Supplementary Note: Substitutions in a Nanobody against a STAS/SEC14 Domain-Containing Protein

The target is a STAS/SEC14 domain-containing protein from Gammaproteobacteria, and the binder is a nanobody (VHH) of 113 residues. Poses and binding effects alike are a model's plausible estimates, not laboratory measurements. Numbering runs sequentially along each chain.

Target sequence: MQKRQTKAYQIQQIDQVLWVQVFGVSTLLGTEEYVRDFRTLVAPATAKPWAVVLDIRQWQPSPAQALELLKQNSVWAIANNLHHVELLLPTDELLTWQYLKATEVQKPAYLTRHIAEDEASARQFLQAAGYLKGAD

Starting design: EVQLVESGGGVVQPGGSLRLSCVASRIDLSDVSVAWYRQTPGNQRDWLATIFPPGRIFYADSVKGRFTVSRDNAKNTVYLQMNSLRPEDTALYYCRDDNYPYWGQGTLVTVSS

In silico complex, binder last:
């Protein structure tokens, strides 16, 4: 219920945070499964403002059709009370730009985005912002 | 190309204060998130604080109450005011634009007797 892991991704819901880690190249079918799992796992949190951690440090270029599904999922998430995106980005500049451009959507004024250096920094921010309950 | 330049570092005694500056060209800092980090040799950079448009600010627990972030829109500058400095605050300090995850040269703060 609170966690889903495949060879292509891992998604876990904790408090008001959805932790997402994506590995490798996404197929269209795999991205459809990802979106379904994403929405299923976050559903209990969507009644209140929530945050997503997108760990794409091991993500690789995906087909345009898969990127369009990811963009549509961003629109859905915003419509369902997403208020913050915490990004863990690959070191490759081109991959970073490709992802940011492919998932760019119009953002409401309340939506914030933050680029974390690592998971520890992401956790510190999410706790400071009230999405994640106290440590440990 | 967007560049953020850190300045204001120096040597200060414990208990002292220092104000760091993060200055941008080619972008309006009031429109982007600006984060402060610090790094000691051999370690990863530690997140300290972030200011978001239009002005919400969050601090890491390690600096909350001692460090204050502010923004001067007329100078396109974000500041980090550091008070009650301790030897463990000795580090290279960086600011970073949330849209461009690149690091500048940083500014060195040394807190020593």
């Amino acid at each position: 219920m609170q966690k889903r892991q495949t060879k292509a991704y891992q998604i876990q819901q904790i408090d008001q945070v959805l932790w997402v880690q994506v590995f490798g190249v996404s197929t269209l079918l795999g991205t459809e499964e990802y979106v379904r799992d994403f929405r299923t796992l976050v559903a209990p949190a969507t009644a209140k403002p929530w945050a997503v951690v997108l760990d794409i440090r091991q993500w690789q270029p995906s087909p345009a059709q898969a990127l369009e599904l990811l963009k549509q999922n961003s629109v859905w998430a915003i419509a369902n009370n997403l208020h913050h995106v915490e990004l863990l980005l690959p070191t490759d500049e081109l991959l970073t730009w490709q992802y940011l451009k492919a998932t760019e959507v119009q953002k409401p004024a309340y939506l914030t985005r933050h680029i974390a250096e690592d998971e520890a920094s992401a956790r510190q921010f999410l706790q400071a912002a009230g999405y994640l309950k106290g440590a440990d | 190309e967007v560049q953020l330049v850190e300045s204001g570092g120096g040597v200060v005694q414990p208990g002292g204060s220092l104000r760091l500056s993060c200055v941008a060209s080619r972008i309006d800092l009031s429109d982007v998130s600006v984060a402060w980090y610090r790094q000691t040799p051999g370690n990863q950079r530690d997140w300290l604080a972030t200011i978001f448009p239009p002005g919400r600010i969050f601090y890491a627990d390690s600096v909350k109450g001692r460090f204050t972030v502010s923004r001067d829109n007329a100078k396109n500058t974000v500041y980090l005011q550091m008070n009650s400095l301790r030897p463990e605050d000795t580090a290279l300090y960086y600011c970073r634009d949330d849209n461009y995850p690149y690091w500048g040269q940083g500014t060195l703060v040394t807190v020593s007797s």

In its modelled pose, the starting design covers a strand (target T112 to I115), the loop after it (A116 to D118) and a neighbouring helix (S121 to A129). From CDR2, F52 packs on T112, H114 and F125, T50 hydrogen-bonds to H114, and F58 lies on F125, A128 and A129. From CDR3, R96 forms a salt bridge with E117 and a hydrogen bond to the backbone of I115, while D98, N99 and P101 line the strand. Framework residues Y37 and W47 add further contacts.

1. The first variant is Y59W/R96L/Y102H. In the starting design, Y59 (CDR2) only grazes target A128, R96 (CDR3) holds E117 and I115, and Y102 (CDR3) hydrogen-bonds to E93 and W97. Let's talk about Y59W/R96L/Y102H: it is predicted to hurt binding to the target, by a large margin, and the starting design remains the working design. The model finds no reliable placement, so there are no new contacts to read. One likely factor is that leucine at 96 cannot form the charge pair with E117.

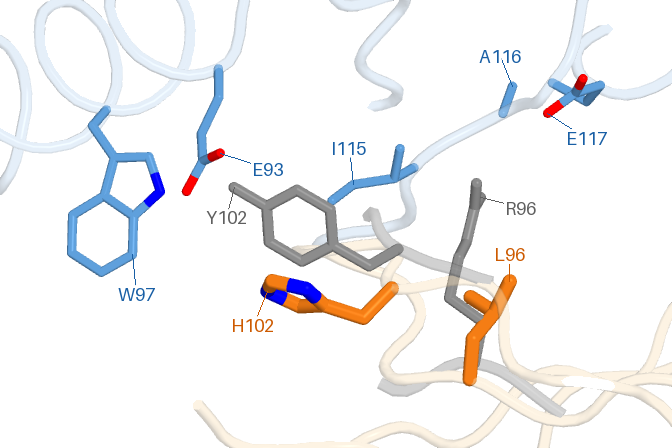
R96L and Y102H near target E93, W97, I115, A116 and E117, with the variant laid onto the earlier design's pose (old side chains gray, new ones orange, target residues blue). Throughout, dashed lines are the polar contacts of just the one model drawn; the text counts only contacts that most of the models share.

2. The next variant is F52M/F58Y/D98E. F52 packs on target T112, H114 and F125, F58 on F125, A128 and A129, and D98 (CDR3) on H114 and I115. So, the F52M/F58Y/D98E variant versus the working design: the two are predicted to bind about the same, and the substitutions are not carried forward. M52 keeps T112 and F125 but loses H114, and Y58 keeps all its neighbours. E98 gains a salt bridge with target K107, yet binder R96 loses its own with E117. These gains and losses plausibly offset each other.

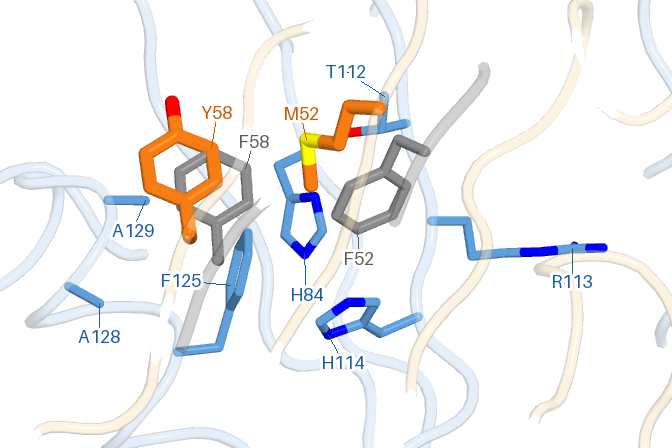
F52M and F58Y beside target H84, T112, R113, H114, F125, A128 and A129.

3. F52E/D98N/Y102R again starts from F52 on target T112, H114 and F125, D98 on H114 and I115, and Y102 bonded to E93 and W97. What F52E/D98N/Y102R does, in the model, is boost binding by a large margin, and it becomes the working design. E52 hydrogen-bonds to H114 and packs on it. N98 also packs on H114 and shares a backbone-to-backbone hydrogen bond with I115, whereas R102 has no steady target contact. Binder S33 (CDR1) gains a hydrogen bond to H114, while T50 gives up its own. Polar glutamate probably suits histidine well, though the three substitutions are not separated.

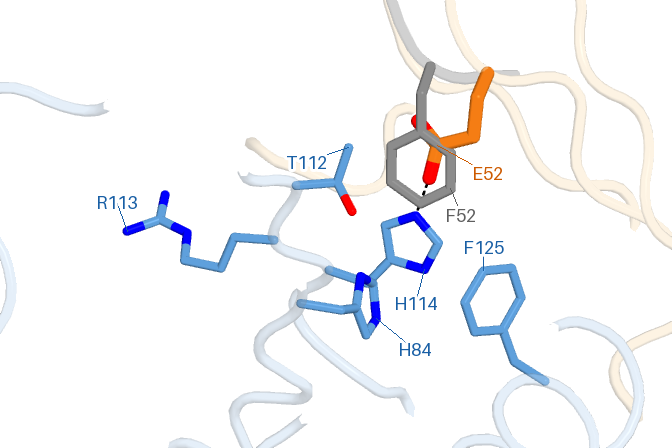
F52E beside target H84, T112, R113, H114 and F125.

4. E52F/N98D/N99D restores the starting residues at 52 and 98 and adds a new one at 99. Before the change, E52 bonds to target H114, N98 touches H114 and I115, and the N99 side chain hydrogen-bonds to the backbone of R113. Variant E52F/N98D/N99D is annotated as strongly affinity-lowering, by prediction, and is set aside. No dependable pose emerges. Losing the polar partner for H114 may contribute, but the share of each substitution is unknown.

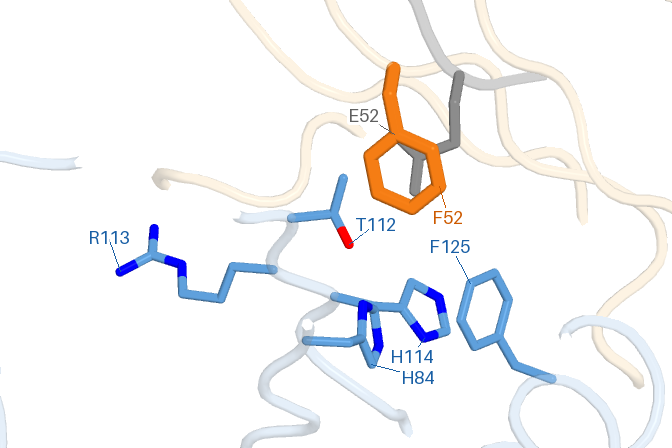
E52F beside target H84, T112, R113, H114 and F125.

5. F58Y/Y100D/P101A alters one CDR2 and two CDR3 positions. F58 packs on target F125, A128 and A129, Y100 has no steady target contact, and P101 packs on I115. Bottom line on F58Y/Y100D/P101A: improved binding is predicted, a plain gain, and this variant becomes the working design. Y58 and A101 keep the contacts of the residues they replace, and D100 comes loosely near R113 and I115. An acidic residue close to basic R113 is a plausible help, though no substitution is tested alone.

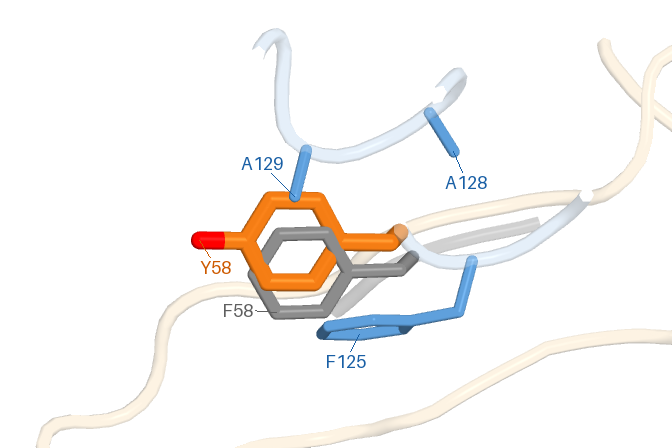
F58Y beside target F125, A128 and A129.

6. Y59F/N98S/D100E makes three modest changes. Y59 skims target A128, N98 packs on H114 and pairs through its backbone with I115, and D100 lies near R113 and I115. As for Y59F/N98S/D100E, the binder is expected to end up binding about as well as before, so the working design stands. All three new residues keep the contacts of the old ones. That fits the mild chemistry: the ring stays at 59, a small polar group at 98 and the negative charge at 100.

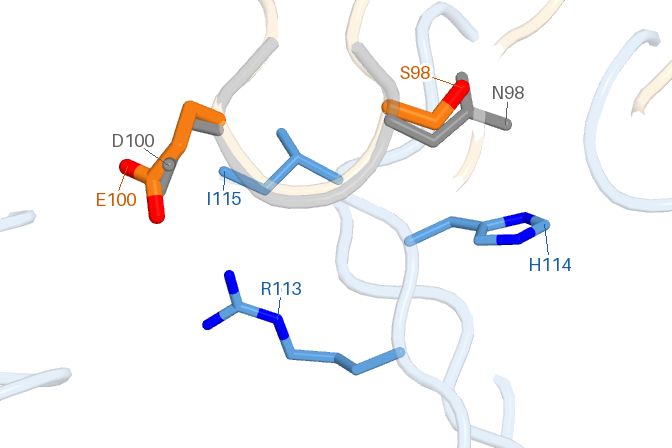
N98S and D100E beside target R113, H114 and I115.

7. Y58V/N98S/N99E repeats serine at 98. Y58 packs on target F125, A128 and A129, N98 touches H114 and I115, and N99 hydrogen-bonds to R113 through its own backbone. Let's talk about Y58V/N98S/N99E: it is predicted to hurt binding to the target, plainly, and is not kept. V58 and S98 hold their predecessors' contacts, and E99 even forms salt bridges with K107 and R113. However, binder S33 loses its bond to H114, and Y37 and R96 lose packing on E117. The new charge pairs perhaps do not repay those losses.

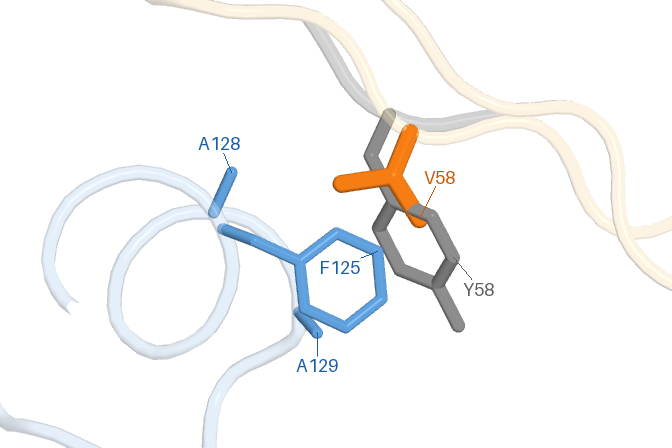
Y58V beside target F125, A128 and A129.

8. Y59D/N98K/A101N puts a charge at 59, another at 98 and a polar amide at 101. Y59 grazes target A128, N98 packs on H114 and bonds to I115, and A101 packs on I115. So, the Y59D/N98K/A101N variant versus the working design: the variant is predicted to bind far weaker, and the working design is unchanged. Its pose cannot be trusted. Lysine at 98 would bring positive charge towards basic R113 and H114, a possible source of trouble.

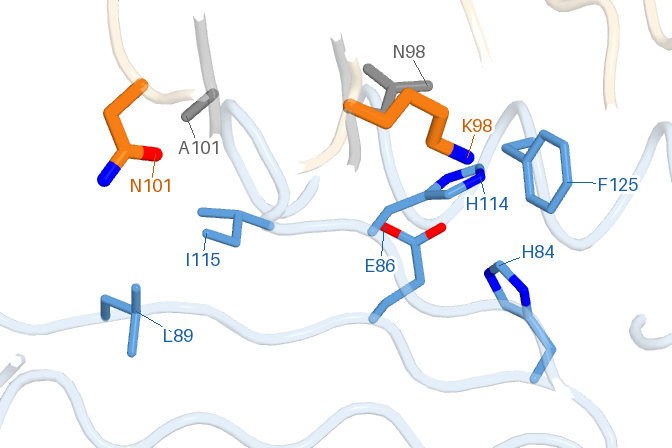
N98K and A101N near target H84, E86, L89, H114, I115 and F125, with the variant laid onto the earlier design's pose.

9. E52N/Y58R/R96T touches both ends of the interface. E52 packs on target T112 and hydrogen-bonds to H114, Y58 lies on F125, A128 and A129, and R96 grips E117 and the backbone of I115. What E52N/Y58R/R96T does, by prediction, is reduce binding severely, so it is dropped. The model offers no credible placement. Threonine at 96 has no charge to pair with E117, which is one probable cost among three changes.

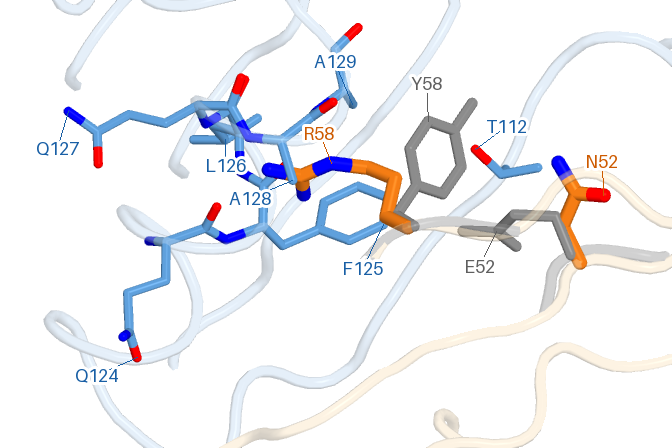
Y58R and E52N near target T112, Q124, F125, L126, Q127, A128 and A129, with the variant laid onto the earlier design's pose.

10. T50S/R96Y/N99D returns to position 96. T50 packs on target F125, R96 keeps its salt bridge with E117, and N99 bonds to R113 through its backbone. Variant T50S/R96Y/N99D is annotated as affinity-lowering, a large predicted drop, and the working design stays. Again the pose is too uncertain to interpret. Tyrosine is polar but uncharged, so it too would lose the salt bridge.

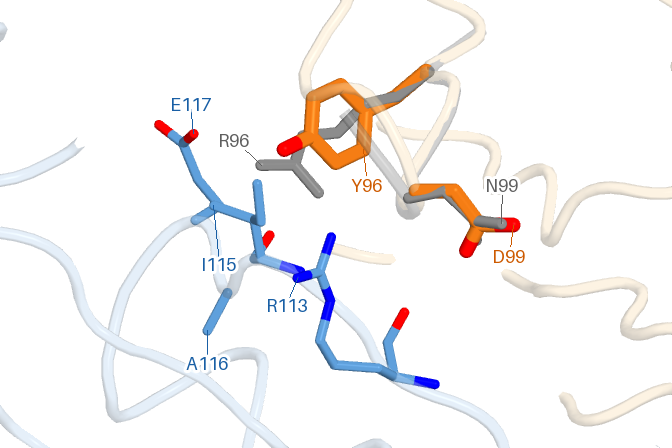
R96Y and N99D near target R113, I115, A116 and E117, with the variant laid onto the earlier design's pose.

11. E52L/Y58F/A101E changes two CDR2 residues and one in CDR3. E52 bonds to target H114, Y58 packs on F125, A128 and A129, and A101 packs on I115. Bottom line on E52L/Y58F/A101E: much poorer binding is predicted, and nothing is carried forward. The interface is not confidently modelled. Glutamate at 101 would set a charge against greasy I115, a reasonable suspect but not an isolated one.

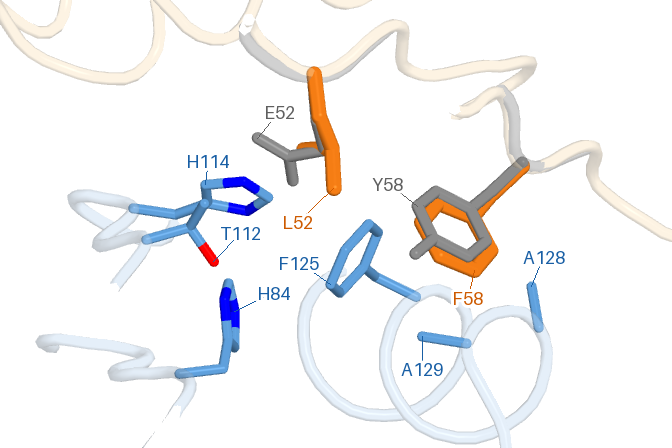
Y58F and E52L near target H84, T112, H114, F125, A128 and A129, with the variant laid onto the earlier design's pose.

12. Y59R/N99L/A101L adds bulk at 99 and 101. Y59 skims target A128, N99 bonds to R113 through its backbone, and A101 packs on I115. As for Y59R/N99L/A101L, the binder is predicted to end up binding far worse, and the working design holds. Here there is a pose to read, but it has shifted. L101 packs on target L87, L89, Y99, L100, R113 and I115, while R59 and L99 make only glancing contacts. Binder S33 loses its bond to H114, and T50 its packing on F125. The larger leucine may gain its greasy contacts by displacing the binder.

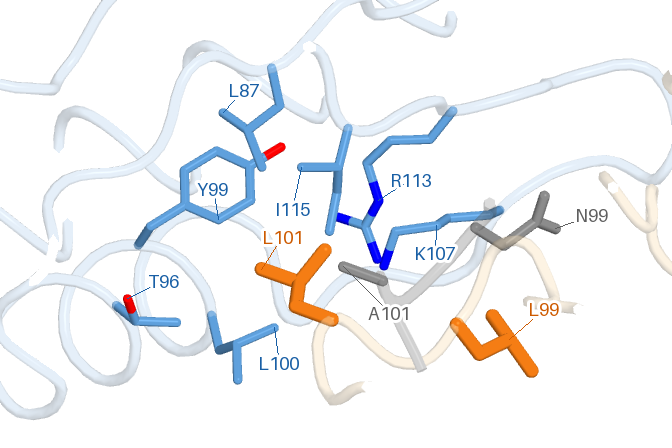
A101L and N99L near target L87, T96, Y99, L100, K107, R113 and I115, with the old binder laid onto the new pose.

13. Y58F/N99F/A101E combines phenylalanine at 58 and 99 with glutamate at 101. Y58 packs on target F125, A128 and A129, N99 bonds to R113 through its backbone, and A101 rests on I115. Let's talk about Y58F/N99F/A101E: it is predicted to hurt binding to the target badly, and it is rejected. No firm pose results. The charge at 101 beside I115 is again a candidate cause, but the bulky ring at 99 could matter as much.

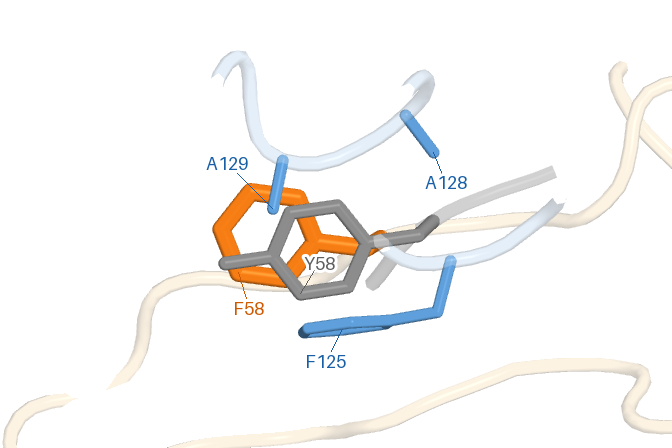
Y58F beside target F125, A128 and A129.

14. R96W/N98L/N99H replaces three neighbouring CDR3 residues. R96 pairs with target E117 and bonds to the backbone of I115, N98 touches H114 and I115, and N99 bonds to R113. So, the R96W/N98L/N99H variant versus the working design: the variant is predicted to bind much weaker, and the working design remains. The model cannot place it convincingly. Tryptophan brings size but no positive charge for E117, which probably costs binding.

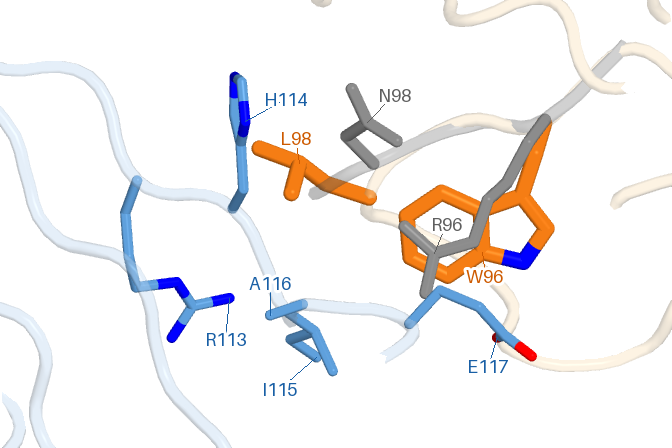
N98L and R96W near target R113, H114, I115, A116 and E117, with the variant laid onto the earlier design's pose.

15. S33T/T50Q/N98T changes one residue in each CDR. S33 hydrogen-bonds to target H114, T50 packs on F125, and N98 packs on H114 and pairs with I115. What S33T/T50Q/N98T does, in the model, is reduce binding by a large margin, so it is not adopted. Q50 gains a hydrogen bond to H114, and T98 keeps its old contacts and adds a bond to the backbone of R113. T33, however, has no steady contact, and binder E52 loses both T112 and H114. Longer Q50 may take E52's place at H114, but the contacts alone do not explain so large a drop.

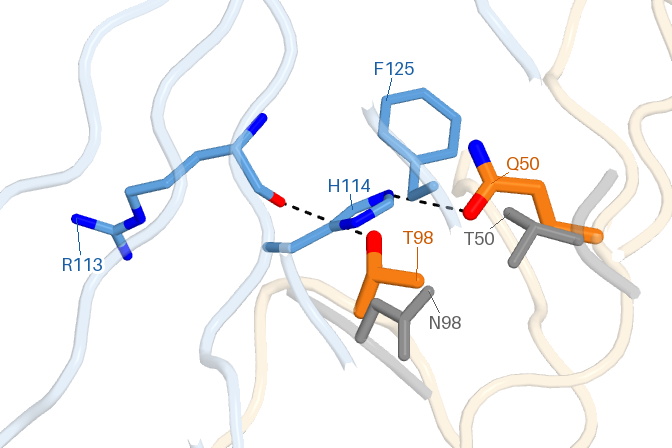
N98T and T50Q beside target R113, H114 and F125.

The best design overall is therefore the variant from paragraph 5, which is predicted to bind far better than the starting design. It carries F52E, F58Y, D98N, Y100D, P101A and Y102R.

Final design: EVQLVESGGGVVQPGGSLRLSCVASRIDLSDVSVAWYRQTPGNQRDWLATIEPPGRIYYADSVKGRFTVSRDNAKNTVYLQMNSLRPEDTALYYCRDNNDARWGQGTLVTVSS

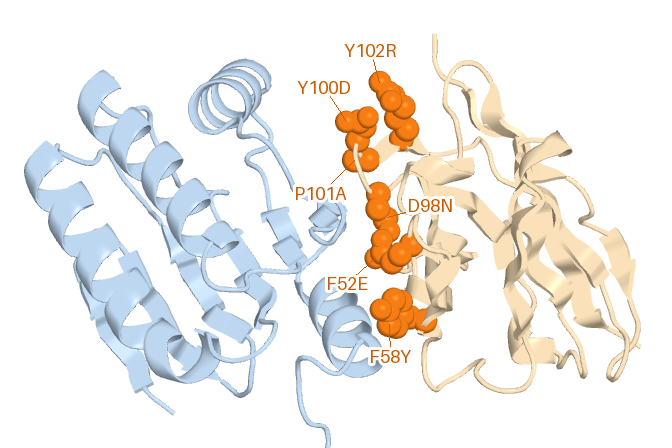
The whole final complex, with the target pale blue, the binder pale orange and the side chains that differ from the start shown as orange spheres.

What does this target want from a binder? The predictions favor a positively charged anchor at 96, where arginine pairs with target E117; leucine, threonine, tyrosine and tryptophan all appear in strongly weakened variants. At 52, glutamate suits H114, and its replacements by phenylalanine, asparagine and leucine all coincide with large losses. At 58, an aromatic residue fits F125, A128 and A129: tyrosine is in the best design and phenylalanine serves in the starting one, while valine and arginine appear only in weaker variants.

Along the strand, position 98 favors a small polar residue, asparagine or serine, and 99 favors asparagine, since every replacement tried there accompanies a loss. Position 100 accepts either acidic residue near R113. Position 101 favors a compact residue against I115, and asparagine, glutamate and leucine are best avoided. At 59, tyrosine or phenylalanine is the safer choice; S33 and T50 are also best left alone. Because substitutions were always made in threes, these position-by-position preferences remain inferences, and some losses may belong to a neighbouring change.